Minibinder design against a Vibrio helix-turn-helix regulator

The target was a helix-turn-helix transcriptional regulator from Vibrio, possibly a single domain of the full protein. The starting design was a helical minibinder of 67 residues.

Target sequence: LLFREKLNERKMLSCVVFEKKVYDVVKNDITKKWSLEDVCKLTYTSESTLKRKLKDTGSSLSKIILNVRINHAANLLKKTRLSVEEVSSQSGFSSSSYFCKKFRERYGLSPMQFRRKFTR

Starting binder sequence: MSEDERELLELEKEMERVAEKYKKKGGKPKELEKELKELAKEKLGSRMSSYMMDVIEELVLDLEEAQ

Predicted starting complex, target first:
């Protein structure tokens, strides 16, 4: 029982470490249209392994890409005077409307409201 | 909400339903992409938008991961 619990903890830590590796890969080229194949090549994993490890932490490549992009946008909003449209484009979104929707889902604020709150 | 915004939201929901069918039948991501682009063209015509391209990209990648 105790041995099995320790094995499960090691497997979960491995998956969390792997999720961070995928996040960092995507962060190195935020606007790229990432495929499973692209990420598998850079993480030295098969598609089935990548899918399984991300699923085990409740994540997915799609979720990680979105998180990387939205976090990048939040940093641009805080650190620059770029317009919302420019922030959206530089964060990898084709549409500022879609960007605003996803940003509000993540932060509870529009990009403009977020900027005003954090750049007084 | 404008009529255009409501139309886009309704189309997005329909695209989500189509993508779910593909997940259940094990459909191919490229075929889903083609069908979603055709659906957007049929519903929006020349008003085809970058918003829909972002939606389609997300749904196609979600399907790819489900395979």
């Amino acid at each position: 029982l105790l041995f099995r619990e320790k094995l499960n903890e090691r497997k979960m830590l491995s998956c969390v470490v792997f999720e961070k590796k995928v996040y960092d890969v995507v962060k190195n080229d935020i606007t790229k249209k990432w495929s499973l194949e692209d990420v598998c090549k850079l993480t030295y994993t098969s598609e089935s392994t990548l899918k399984r490890k991300l699923k085990d932490t409740g994540s997915s490549l799609s979720k990680i890409i979105l998180n990387v992009r939205i976090n990048h946008a939040a940093n641009l909003l805080k650190k620059t005077r770029l317009s919302v449209e420019e922030v959206s484009s530089q964060s990898g979104f084709s549409s500022s409307s879609y960007f605003c929707k996803k940003f509000r889902e993540r932060y509870g604020l529009s990009p403009m409201q977020f900027r005003r709150k954090f750049t007084r | 909400m404008s009529e255009d915004e409501r139309e886009l939201l309704e189309l997005e929901k329909e695209m989500e339903r189509v993508a779910e069918k593909y997940k259940k039948k094990g459909g191919k991501p490229k075929e889903l992409e083609k069908e979603l682009k055709e659906l957007a063209k049929e519903k929006l015509g020349s008003r085809m938008s970058s918003y829909m391209m972002d939606v389609i990209e997300e749904l196609v990648l979600d399907l790819e991961e489900a395979q």

The site considered here spans target loop residues K33 to S35, S59, S60 and F93 to S95, along with nearby helical residues including L36, K51, L61, S62, Y98, K101 and K102. All structures and binding effects below were computed, and none was measured. Each variant was built on the running best and compared with it, beginning with the starting design, which could not be placed confidently on the target.

Variant 1. With E64L, in binder helix 3, predicted recognition of the target was poorer. The change swapped a negative charge for a hydrophobic side chain near the binder's C-terminus. Neither design had a reliable pose, so contacts could not explain the drop.

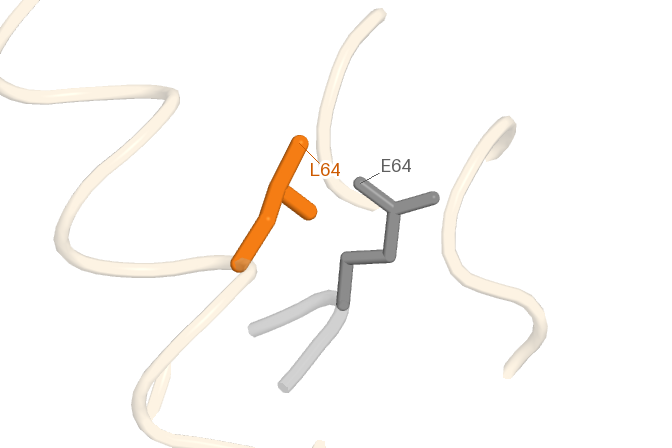
Binder change E64L, with the old binder laid onto the new pose and no target residue near enough to draw; close-ups show the old side chain in gray, the new one in orange and target residues in blue. Each close-up shows one of several predicted models, with close polar atoms joined by dashes; some don't hold up in repeat predictions, and the text doesn't count them.

Variant 2. Predicted affinity after E65L, one position further along helix 3, stood below that of the running best. Leucine gave up glutamate's charge and its ability to accept side-chain hydrogen bonds. The binding mode remained uncertain, so the loss could not be tied to a target residue.

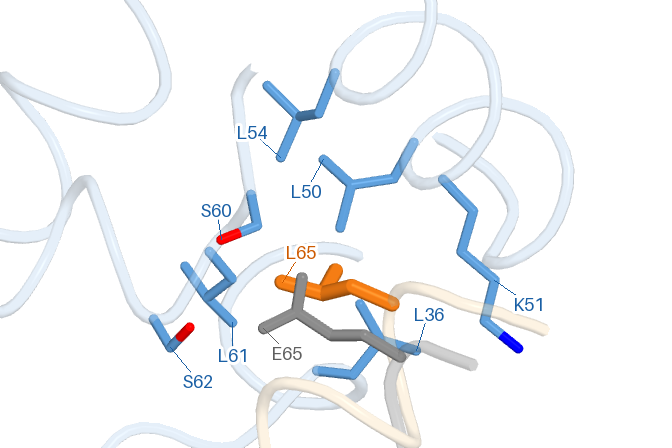
Binder change E65L beside target L36, K51, S60, L61 and S62.

Variant 3. Y51W modified the early part of binder helix 3, and modelled affinity fell. Tryptophan kept an aromatic surface but was bulkier and lacked the hydroxyl. With no dependable placement before or after, the cause stayed open.

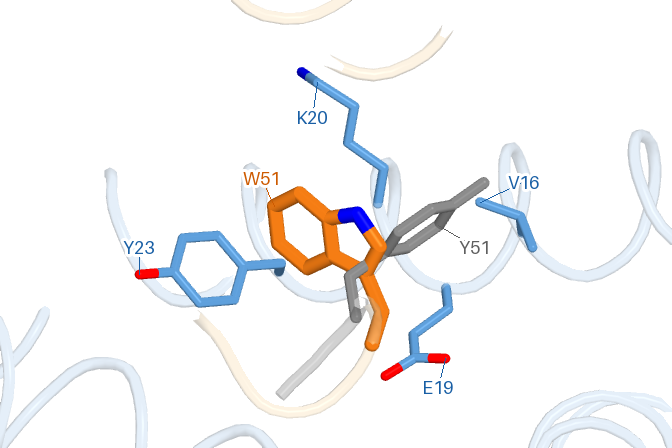
Binder change Y51W near target V16, E19, K20 and Y23, with the old binder laid onto the new pose.

Variant 4. I'd call Q67R, at the binder's last residue, roughly neutral for predicted binding. A positive charge on this non-helical tail did not settle the pose, and the starting design remained the running best.

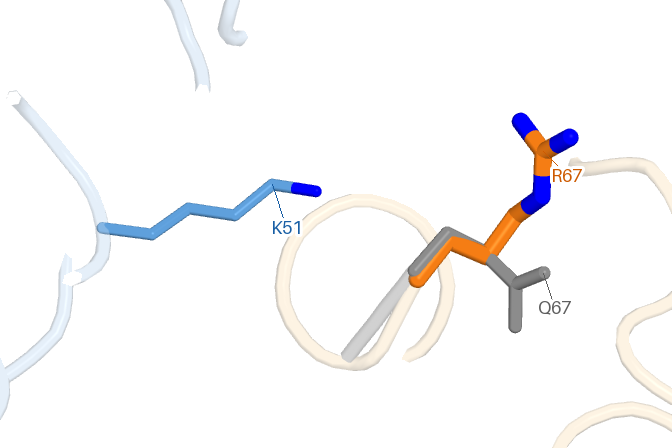
Binder change Q67R beside target K51.

Variant 5. With M52A, in binder helix 3, computed recognition of the target was better. The binder now took up a confident pose, although A52 itself made no consistent contact with the target. The benefit was probably indirect: alanine favors helices, and removing a long, flexible methionine may have changed how the binder packed. M52A was carried forward.

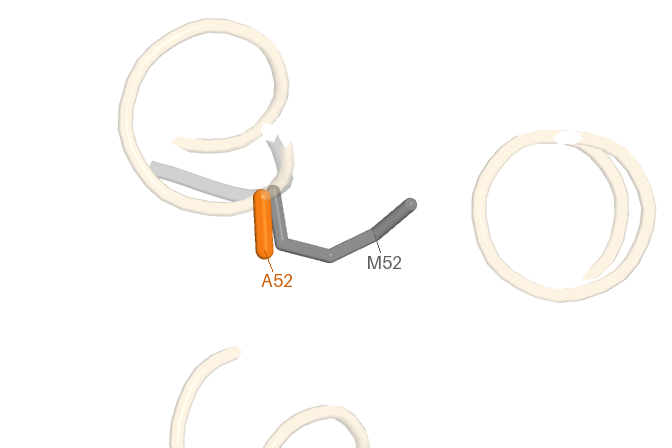
Binder change M52A, with no target residue near enough to draw.

Variant 6. Predicted affinity after E65R stood far below that of the running best. Binder E65 had rested against target L36, S60 and L61 and hydrogen-bonded to the backbone of target L61 and S62. With arginine, the pose became unreliable. A carboxylate can accept hydrogen bonds from backbone NH groups, which neither arginine nor the leucine tried earlier can do with its side chain, and this may explain both losses.

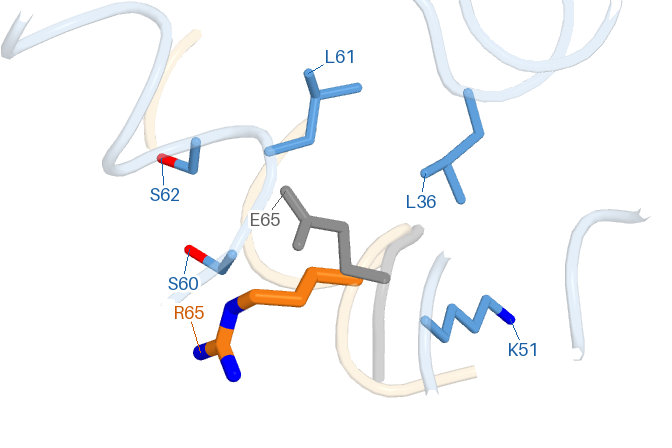
Binder change E65R with target L36, K51, S60, L61 and S62, the variant laid onto the earlier design's pose.

Variant 7. L61Q modified binder helix 3, and expected affinity fell. Binder L61 had packed against the target's own L61 and S62, whereas the glutamine variant had no trustworthy pose. A polar amide was presumably a poor replacement in a leucine-to-leucine contact.

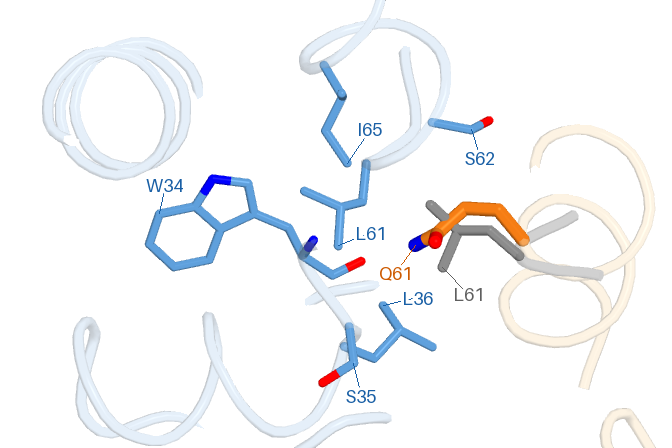
Binder change L61Q among target W34, S35, L36, L61, S62 and I65.

Variant 8. I'd call Y51E a heavy loser for predicted binding. The binder's tyrosine had lain against target S97 and Y98, and with glutamate the model no longer placed the binder confidently. A short, charged side chain probably could not replace the ring's broad packing surface. The earlier Y51W result, though obtained without a settled pose, suggested that a ring alone was not enough either.

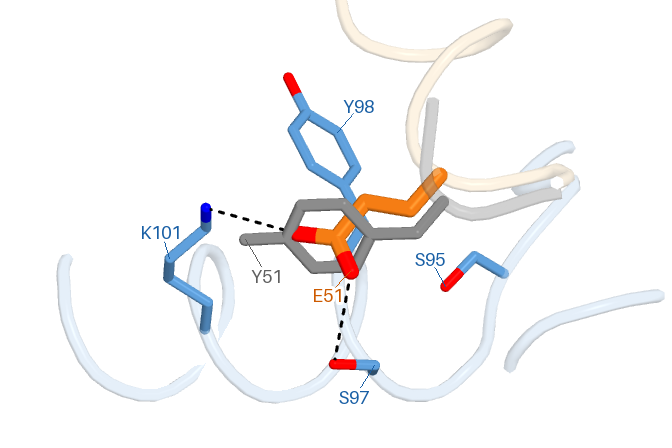
Binder change Y51E beside target S95, S97, Y98 and K101.

Variant 9. With D54S, in binder helix 3, modelled recognition of the target was poorer. D54 had packed against target F93, S94 and Y98, with hydrogen bonds to the backbone of S94 and S95 and to the S94 side chain. The serine variant lacked a secure pose. One short hydroxyl likely could not hold this loop as the two carboxylate oxygens had.

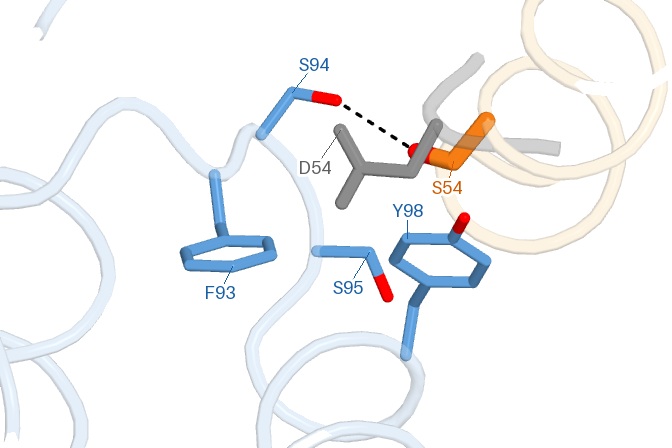
Binder change D54S with target F93, S94, S95 and Y98.

Variant 10. Predicted affinity after L61Y stood far below that of the running best. The binder's leucine had fitted against target L61 and S62, and tyrosine left the placement uncertain. Taken with L61Q, this suggested a spot suited to a compact, nonpolar side chain.

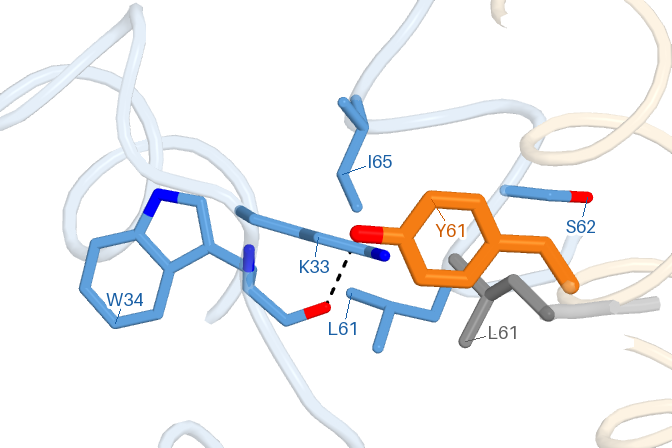
Binder change L61Y among target K33, W34, L61, S62 and I65.

Variant 11. E58D modified the middle of binder helix 3, and computed affinity fell. E58 had formed a hydrogen bond with target Y98 and a salt bridge with target K102. Aspartate kept the charge but not the confident pose, perhaps because it was one methylene too short to reach both partners, or because it favors helices less.

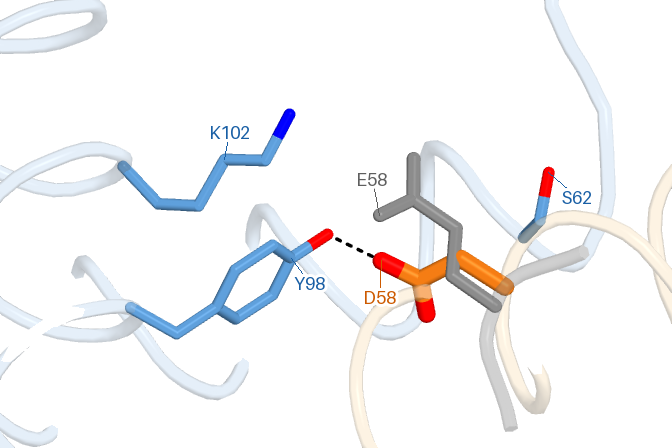
Binder change E58D near target S62, Y98 and K102.

Variant 12. I'd call M53V, in binder helix 3, a winner for predicted binding. M53 had made no lasting contact with the target, while valine packed against target S94. Elsewhere, binder E57 lost a salt bridge to target R69. The compact side chain may have helped seat the helix against the loop, enough to outweigh that loss. M53V joined M52A in the running best.

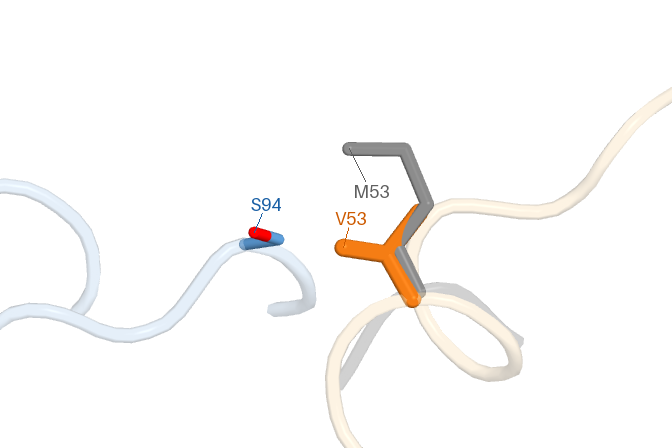
Binder change M53V beside target S94.

Variant 13. With D54E, predicted recognition of the target was poorer. Glutamate kept the hydrogen bonds to target S94 and S95 and the packing on F93 and Y98, but no longer packed on S94. Since serine had also fared worse, the loop seemed to favor both a carboxylate and aspartate's particular length.

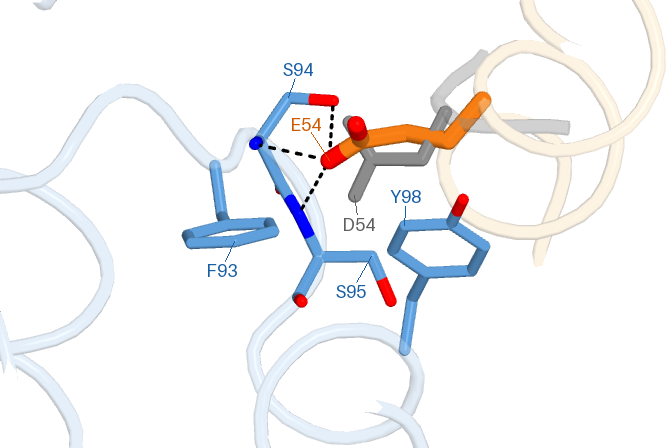
Binder change D54E with target F93, S94, S95 and Y98.

Variant 14. Modelled affinity after L61Y, now combined with M53V, stood far below that of the running best. Leucine's contact with target L61 and S62 again gave way to an unreliable pose. The repeat supported the inference that a large ring fitted badly here.

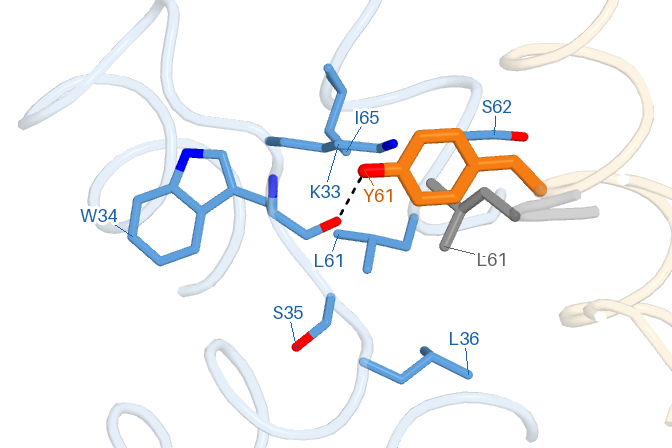
Binder change L61Y among target K33, W34, S35, L36, L61, S62 and I65.

Variant 15. Y51N modified binder helix 3, and expected affinity fell. Tyrosine had packed on target S97 and Y98, but asparagine only grazed S95. Neighboring binder S50 also lost its packing on target S94 and S95 and its hydrogen bond to the S94 backbone. A new salt bridge from binder E33 to target K33 did not compensate, suggesting that the tyrosine helped hold this whole end of the helix in place.

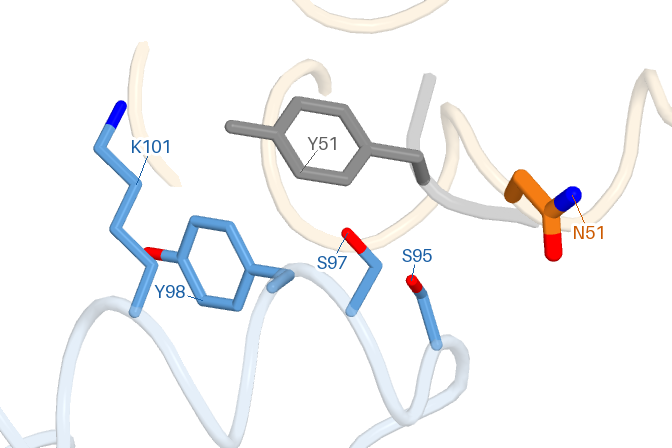
Binder change Y51N beside target S95, S97, Y98 and K101.

Variant 16. I'd call E12D, in binder helix 1, about neutral for predicted binding. Both acids formed a salt bridge with target K101, whose flexible side chain could presumably accommodate either length. The running best kept E12.

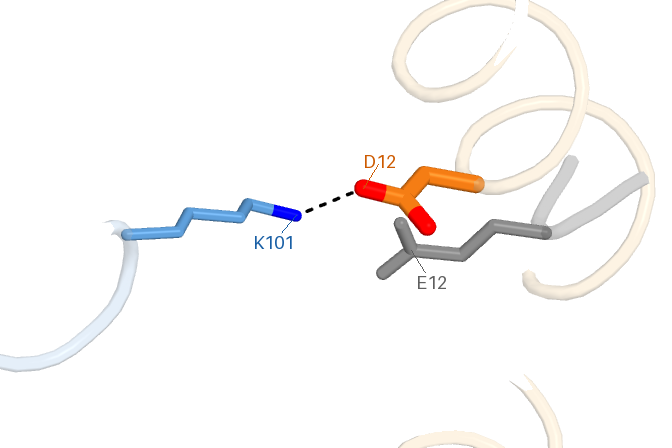
Binder change E12D beside target K101.

Variant 17. With E65R, now combined with M53V, computed recognition of the target was far poorer. Glutamate had again packed on target L36, S60 and L61 and bonded to the backbone of L61 and S62, while the arginine variant could not be placed with confidence. This reinforced the case for a hydrogen-bond acceptor here.

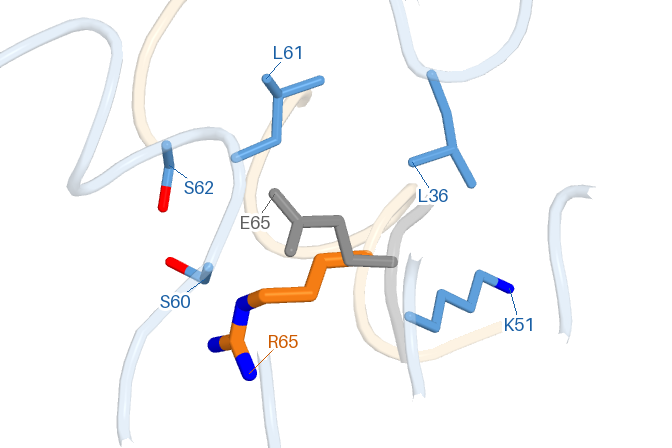
Binder change E65R with target L36, K51, S60, L61 and S62.

Variant 18. Predicted affinity after M15I, in binder helix 1, stood far above that of the running best. Neither side chain made steady contact with the target. Binder E33 gained a salt bridge to target K33, though binder K37 also came close to that like charge. Binder S50 lost its hydrogen bond to the target S94 backbone, D54 lost its bond to the S94 side chain, and E65 stopped packing on target L61. These shifts did not explain so large a gain; isoleucine may have improved the binder's internal packing. M15I was kept.

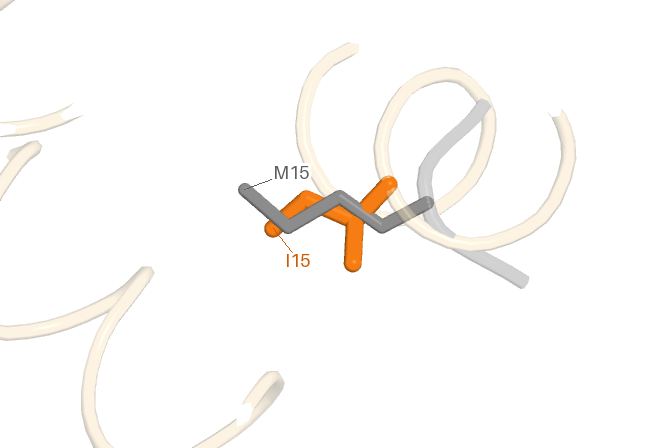
Binder change M15I, with no target residue near enough to draw.

The best design overall was M15I/M52A/M53V, which had a confident modelled interface and was predicted to bind far better than the start.

Final binder sequence: MSEDERELLELEKEIERVAEKYKKKGGKPKELEKELKELAKEKLGSRMSSYAVDVIEELVLDLEEAQ

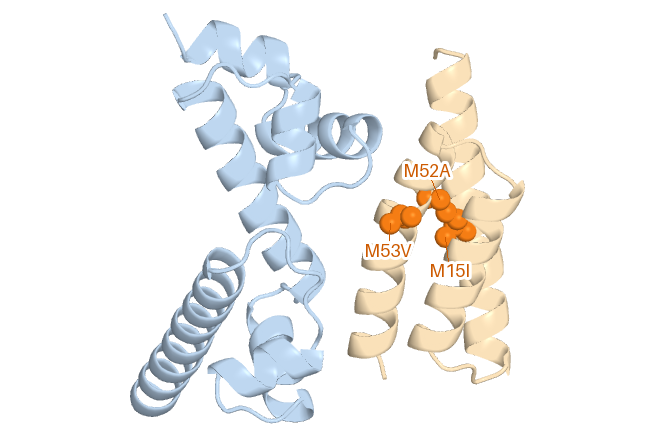
The final complex, with the target in pale blue, the binder in pale orange and side chains that differ from the start as orange spheres.

The predictions favored a binder that presented helix 3 to two patches on the target. At the first, they favored tyrosine at binder position 51 against target S95, S97 and Y98, valine at 53 against S94, aspartate at 54 for the S94 and S95 backbone, and glutamate at 58 to reach Y98 and K102. At the second, they favored leucine at binder position 61 against target L61 and S62, and glutamate at 65 for the target L61 backbone. Either acid served at binder position 12, opposite target K101. Away from direct contact, isoleucine at 15 and alanine at 52 were preferred to methionine.

The predictions disfavored changing the length of the acids at binder positions 54 and 58, removing the acid at 54, 64 or 65, or replacing Y51 with tryptophan or asparagine. A polar amide at 61 was also unfavorable, and the largest predicted losses came from glutamate at 51, tyrosine at 61 and arginine at 65.